Researcher: The target is an Impact N-terminal domain-containing protein: MFDKIISDRGSRYAVSGGPARSRDEAGELLAELRRNRRFAKATHNTWAAILSGEAVRDDDGEAGASQIILQMLERADLTDHVVIVTRWYGGKHLGGDRFRHVVAAVRHYLAGIGR

The starting binder is a nanobody: EVQLVESGGGVVQPGGSLRLSCAASGFTISDYIVYWYRQAAGIERELIASISTLGIKDYVDSVKGRFTISRDNSENTMYLQMNSLRAEDTGLYYCARMFTPEEIEARPGSDYIDYWGQGTLVTVSS

Predicted starting complex, target first:
Amino acid sequence: MFDKIISDRGSRYAVSGGPARSRDEAGELLAELRRNRRFAKATHNTWAAILSGEAVRDDDGEAGASQIILQMLERADLTDHVVIVTRWYGGKHLGGDRFRHVVAAVRHYLAGIGR
Amino acid sequence: EVQLVESGGGVVQPGGSLRLSCAASGFTISDYIVYWYRQAAGIERELIASISTLGIKDYVDSVKGRFTISRDNSENTMYLQMNSLRAEDTGLYYCARMFTPEEIEARPGSDYIDYWGQGTLVTVSS
Repeated sequence: MFDKIISDRGSRYAVSGGPARSRDEAGELLAELRRNRRFAKATHNTWAAILSGEAVRDDDGEAGASQIILQMLERADLTDHVVIVTRWYGGKHLGGDRFRHVVAAVRHYLAGIGR
Repeated sequence: EVQLVESGGGVVQPGGSLRLSCAASGFTISDYIVYWYRQAAGIERELIASISTLGIKDYVDSVKGRFTISRDNSENTMYLQMNSLRAEDTGLYYCARMFTPEEIEARPGSDYIDYWGQGTLVTVSS
């Protein structure tokens, strides 16, 4: 878990993740994250994973963001691992800068796990 | 110069099949995530399928089981096999290429798609 990694125009970001080998295990990671009320109330918990050679992802309302996460997992050769980018909306539209923050968040996570 | 050129569209009856092609030039198609989008009249472009650099395929629910995305790296071409076509599949079909993470970081305020094809028209009518 890497919290408070980005703040822009009131929007705040965190990034987290962990091992998962199946859709059920990925779902349990998301459920565990959401047991924390702050994350359950987040505007978006966008995520992706490569599980048994298959892409599994959810934009969770941040259209396009899970595709960016997926691309970065592929480039890092990271499989059987979920990465979750969490955003709390700050009341101002970020436009395309939301994608730049997704890339930065995932880079921070990958560096944090030695990748 | 990067180009994406769609072909294979046409008029087909409901229940029919078509195969669309997206020929890439100026880049190696297997180095990027590439997409098929479609646009019906008066509606925003809709993502329908993607194929990743590793060949991982993804589909929206409305086409799953009917459409198959594929890629031939030797021809630098992506394909969309469309079966069991319905009237609601009518539209202009685009292929598209995603920015790399490096390009997204370097271009503040940009979308995540960097190139679009010109489109090929698919009409499903009785």

How does it sit?

Modeller: Structures and outcomes here are computed predictions, not measurements. Numbering is sequential along each chain. Binder I33 and Y35 in CDR1 meet target helix residues Q71 and Q67, while CDR2 reaches target I50, R57 and E74. In CDR3, P101 and I104 cover a hydrophobic patch including target I68, M72, F99 and V103, and binder E102 and E105 form salt bridges with neighbouring target arginines.

Researcher: Up, down or flat: binding after P to N at position 101, S to F at 110 and Y to H at 112?

Modeller: Far down, by prediction. The variant cannot be placed reliably, so its contacts are unknown. Losing the hydrophobic packing of binder P101 and Y112 is a plausible cause, but no mutation is isolated.

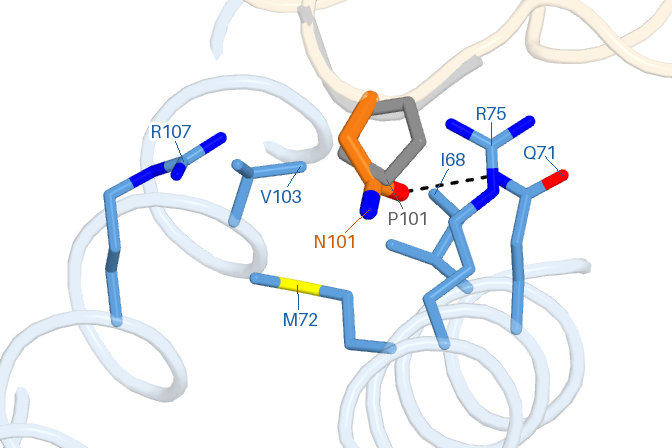
P to N at 101 near target M72, R75 and V103, with the old side chain gray, the new orange and target residues blue. In every panel, a dashed line is a polar contact in that particular model; the text goes by what most predictions agree on, which may be fewer bonds.

Researcher: Are L to R at position 54 and I to L at 56 likely to make the binder stickier?

Modeller: Yes, predicted stickier, and this becomes the best design so far. R54 keeps leucine's contact with target E74, adding a hydrogen bond to its backbone and a salt bridge to target D77. L56 retains target I50 and trades E54 and A55 for E74. Positive charge probably suits this acidic patch, though either mutation may contribute.

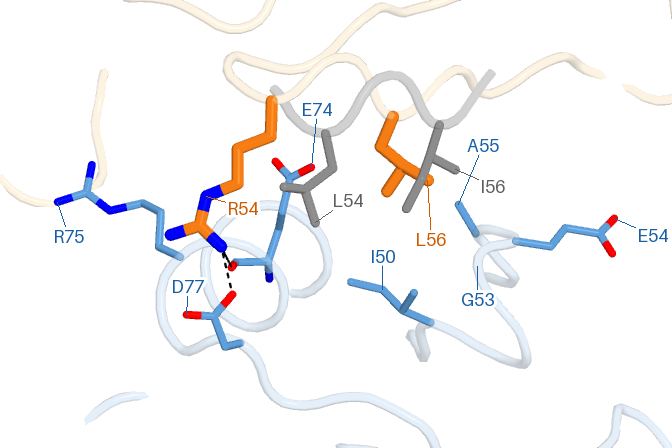
L to R at 54 and I to L at 56, with target I50, E74 and D77.

Researcher: What's the effect of R to Q at position 54, L to W at 56 and P to H at 108?

Modeller: Negative, as modelled. Q54 loses the salt bridge to target D77, and W56 shifts from target E74 to G53. H108 gains hydrogen bonds to target D97 and R100, but binder G109 loses its own to D97. The missing charge may matter.

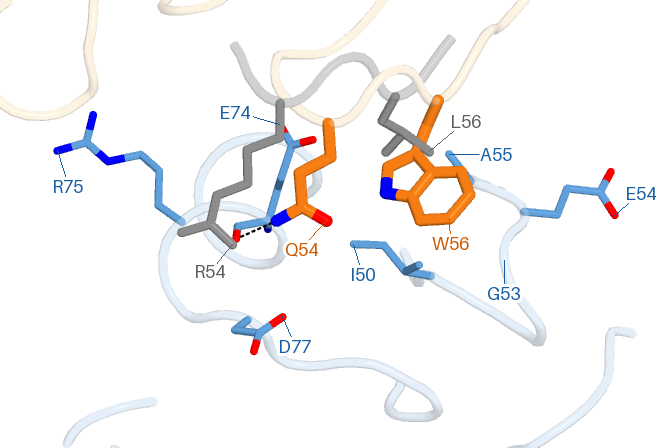
R to Q at 54 and L to W at 56, with target G53, E74 and D77.

Researcher: Which way does binding go after M to F at position 98?

Modeller: Down, in the prediction. Methionine lies against target I68 and Q71, whereas phenylalanine meets only Q67. The rigid ring may fit these surroundings less well than a flexible chain.

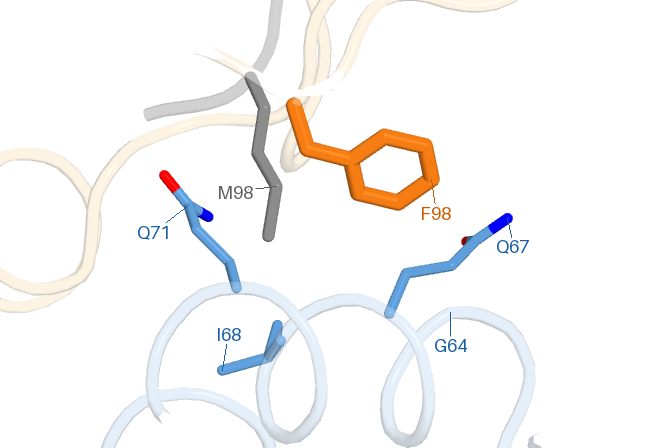
M to F at 98, with target Q67, I68 and Q71.

Researcher: Would L to F at position 56 with M to G at 98 be stickier?

Modeller: No, predicted less sticky. F56 keeps leucine's contacts and adds target G53. Glycine gives up target I68 and Q71, and binder Y35 loses its hydrogen bond to target Q67. This variant alone cannot show which mutation costs more.

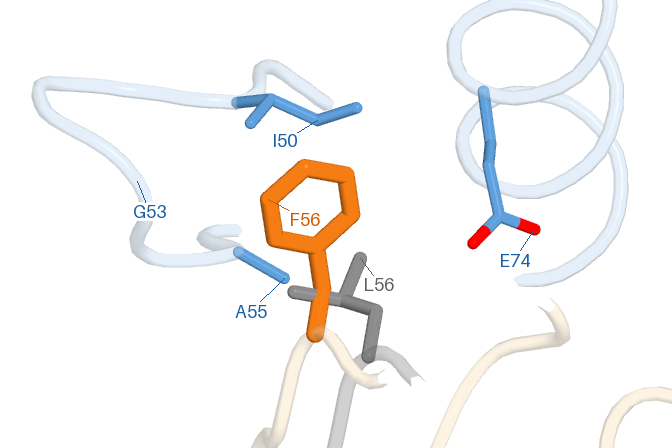
L to F at 56, with target I50, G53 and E74.

Researcher: What's the effect of L to M at position 56, M to L at 98 and Y to M at 112?

Modeller: Neutral, as computed, so none is kept. M56 leaves target E74 for E54, A55 and L70, while L98 loses target I68 and M112 loses target Q67. Packing gains and losses may cancel.

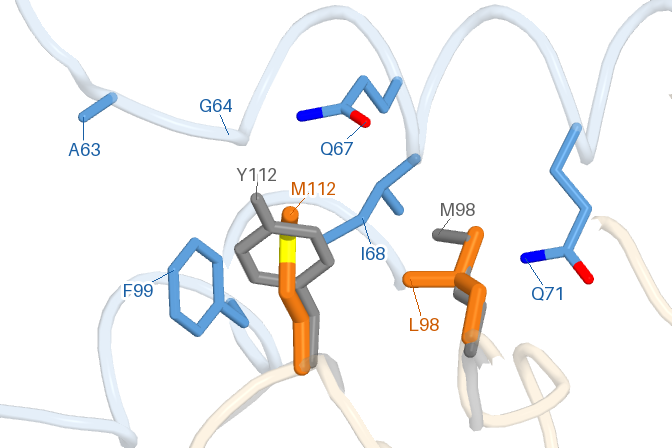
M to L at 98 and Y to M at 112, with target Q67, I68, Q71 and F99.

Researcher: Up, down or flat after L to P at position 56, P to V at 108 and S to G at 110?

Modeller: Predicted binding goes down. P56 touches target G53 instead of I50 and E74, and V108 loses proline's contact with target R100. Position 110 stays peripheral. Thinner packing in both loops may explain it.

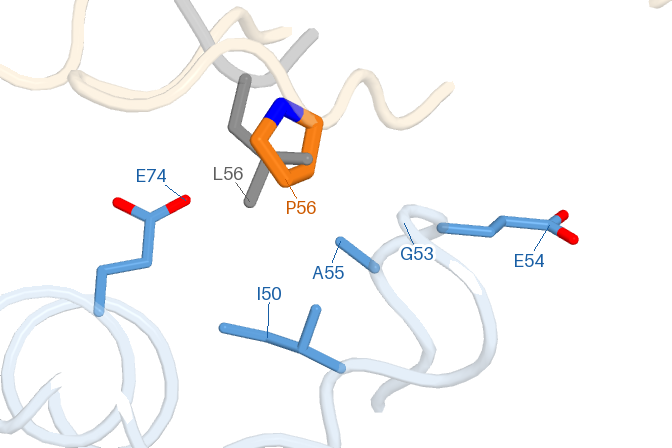
L to P at 56, with target I50, G53 and E74.

Researcher: Is the binder likely stickier with R to N at position 54, D to N at 58 and P to H at 108?

Modeller: No, it is expected to be less sticky. The neutral asparagines still make hydrogen bonds, but the salt bridges to target D77 and R57 disappear. H108 again bonds to target D97 and R100, apparently without compensating.

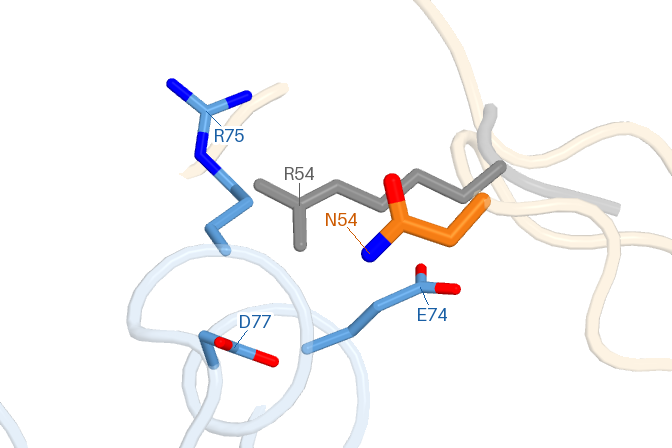
R to N at 54, with target E74, R75 and D77.

Researcher: The effect of T to P at position 53?

Modeller: Neutral, by prediction, so threonine stays. Either residue only grazes target E74, which suggests there is little to lose.

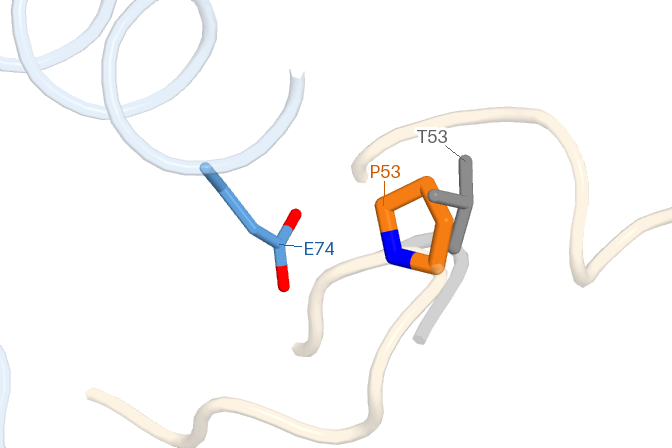
T to P at 53, with target E74.

Researcher: Where does binding go after S to Y at position 110 and D to G at 111?

Modeller: It is predicted to stay flat. S110 only brushes target G96 and F99, and tyrosine finds no lasting partner. Position 111 skims target F99 either way. Neither mutation is kept.

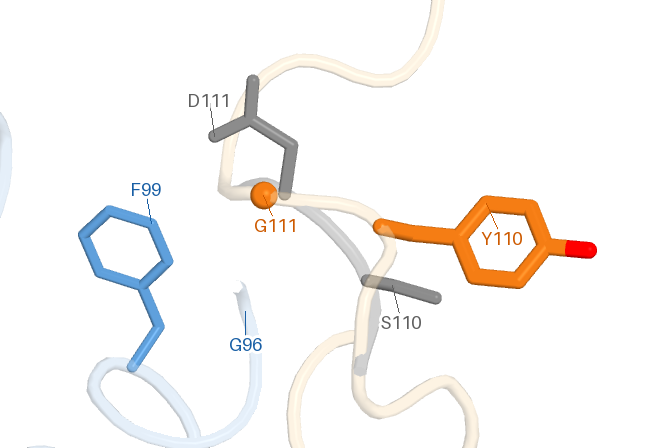
S to Y at 110 and D to G at 111, with target G96 and F99.

Researcher: Is M to G at position 98, alone, likely to be stickier?

Modeller: No, predicted unchanged, and methionine stays. Its contacts with target I68 and Q71 vanish, along with nearby hydrogen bonds, but binder L56 and D58 settle against target L70, perhaps compensating. The earlier drop with glycine here therefore probably involves F56, alone or in combination.

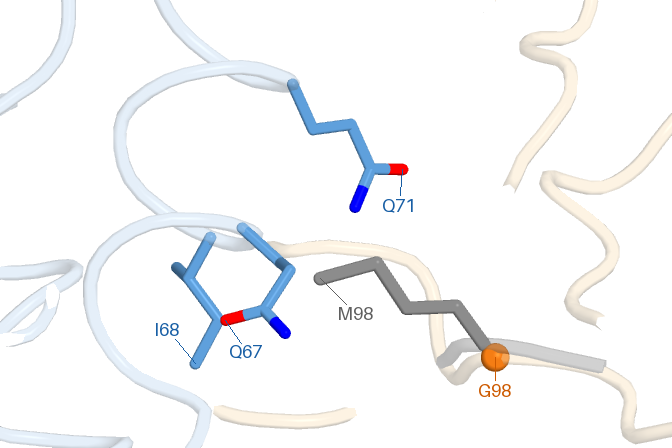
M to G at 98, with target Q67, I68 and Q71.

Researcher: What's the effect of T to H at position 100 and E to W at 105?

Modeller: Strongly negative, as modelled. H100 gains a hydrogen bond to target R75, but binder E102 loses its salt bridge there. W105 gives up target V103 and the salt bridge to R107, resting on R100 instead. These arginines seem to favor acidic partners.

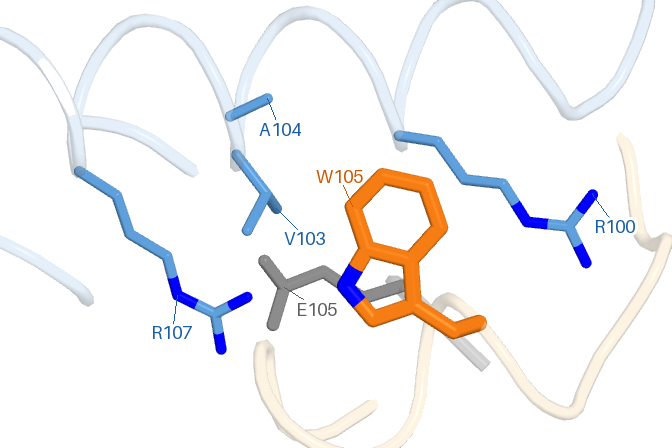
E to W at 105, with target R100, V103 and R107.

Researcher: Up, down or flat after P to E at position 101 and E to D at both 102 and 105?

Modeller: Down, by prediction. The salt bridges survive and E101 adds one to target R75, but the shorter D105 no longer reaches target V103. Charge alone seems insufficient, and reach or proline's rigidity may also count.

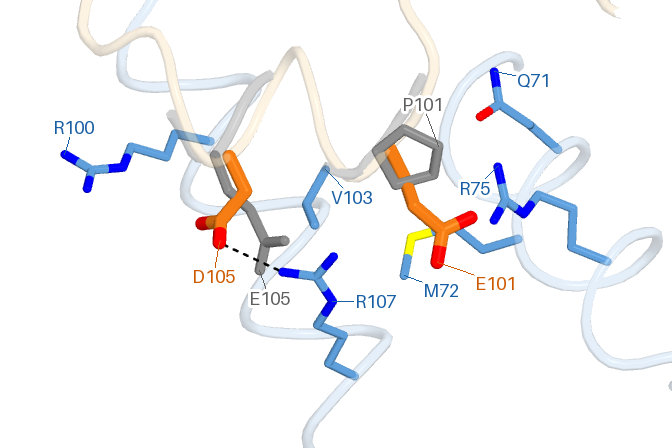
P to E at 101 and E to D at 105, with target R75, V103 and R107.

Researcher: Would D to I at position 58 and I to E at 104 make it stickier?

Modeller: No, predicted far less sticky, with no dependable binding arrangement. Beforehand, D58 pairs with target R57, and I104 nestles among target I68, F99, R100 and V103. Removing a salt bridge and putting charge into a largely hydrophobic site could both hurt.

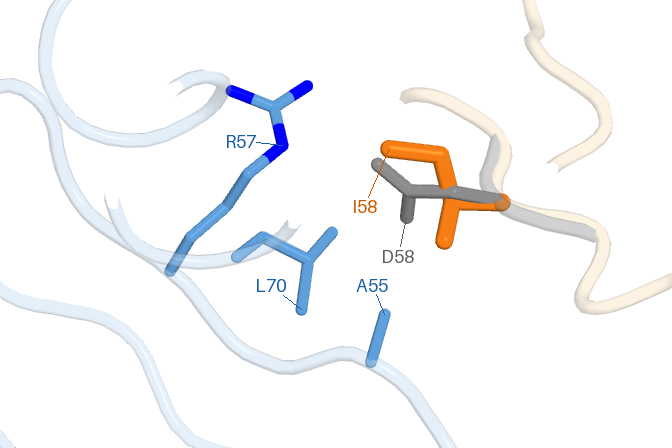
D to I at 58, with the variant overlaid on the earlier design's pose, near target A55, R57 and L70.

Researcher: The effect of F to L at binder position 99?

Modeller: Positive, as computed, making this the best design so far. Both residues hydrogen-bond to target Q71 through their backbone, so the contacts don't explain the gain.

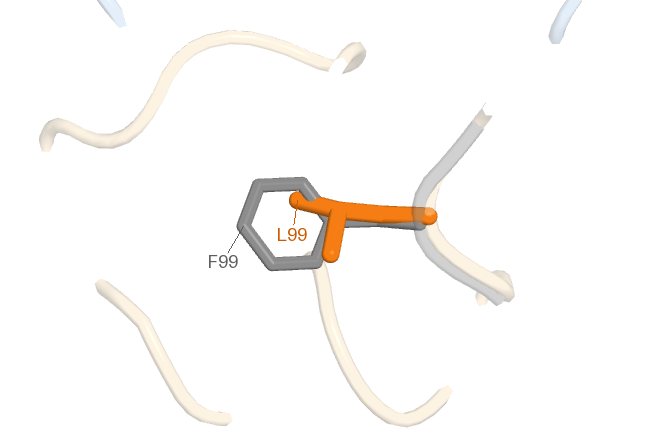
F to L at binder position 99, with no target residue near enough to draw.

Researcher: Which way does binding move with T to P at position 53 and M to F at 98?

Modeller: Down, in the prediction. Position 53 stays marginal. F98 again loses target I68 and Q71, and binder Y112 loses target Q67 and I68. The earlier single mutations point to phenylalanine as the likelier cause.

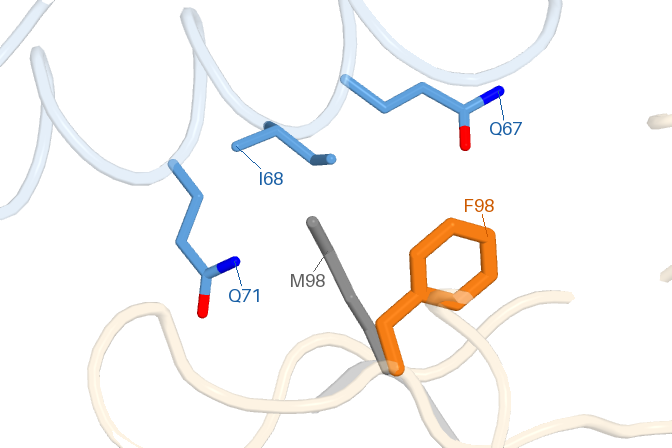
M to F at 98, with target Q67, I68 and Q71.

Researcher: Is it likely stickier with I to W at position 33, M to F at 98 and D to Q at 114?

Modeller: No, expected to be unchanged, so these are not kept. W33 extends beyond target Q71 to A55, L70 and E74. F98 now retains methionine's contacts, while binder L56 loses target I50 and E74, and Q114 has no stable partner. The cost of phenylalanine may depend on its neighbours.

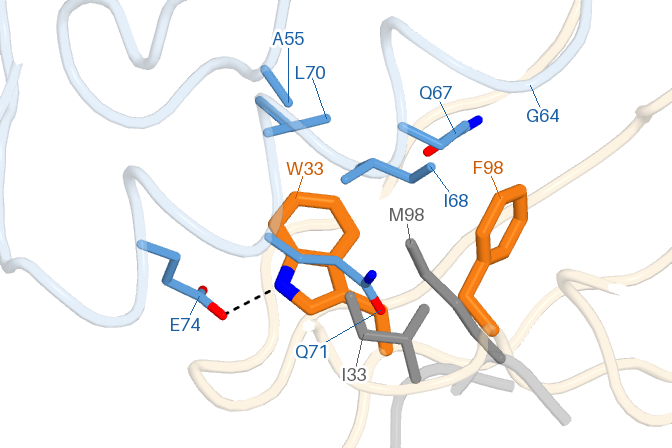
I to W at 33 and M to F at 98, with target Q67, L70, Q71 and E74.

Researcher: What's the effect of T to P at position 53, L back to F at 99 and D to Q at 114?

Modeller: Positive, by prediction, and all are carried forward. P53 now rests against target E74, and position 114, previously unengaged, lightly touches target Q67. The hydrogen bond to Q67 passes from binder Y35 to framework Y37, and binder I33 moves from target Q71 to L70. This suggests a small repositioning, with no single mutation demonstrably responsible.

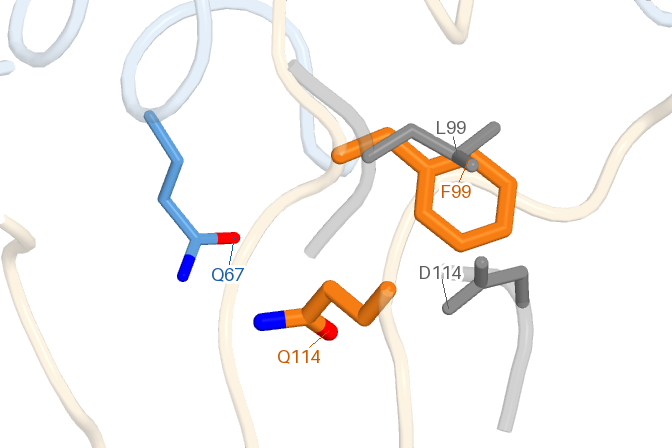
L to F at 99 and D to Q at 114, with target Q67.

Researcher: Which design is best overall?

Modeller: That variant, whose sequence is: EVQLVESGGGVVQPGGSLRLSCAASGFTISDYIVYWYRQAAGIERELIASISPRGLKDYVDSVKGRFTISRDNSENTMYLQMNSLRAEDTGLYYCARMFTPEEIEARPGSDYIQYWGQGTLVTVSS

It differs from the start by P53, R54, L56 and Q114, and is predicted to bind far better, with a confidently modelled interface.

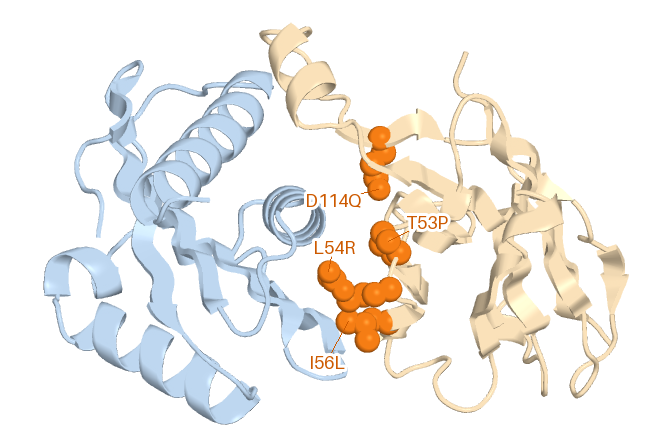
The final complex, with the target pale blue, the binder pale orange and side chains changed from the start as orange spheres.

Researcher: What does this target want from a binder?

Modeller: The predictions favor hydrophobic packing flanked by complementary charges. Binder P101 and I104 cover the patch around target M72, F99 and V103. Glutamates at binder 102 and 105 reach target R75 and R107, while arginine at binder 54 meets target E74 and D77. Leucine at binder 56 and methionine at 98 serve well, though both allow some substitution.

The predictions disfavor phenylalanine at 98 on its own. Combined mutations also argue, less directly, against polar residues at 101 or 104, neutral ones at 54, aromatics or proline at 56, and a shorter or bulky replacement for binder E105.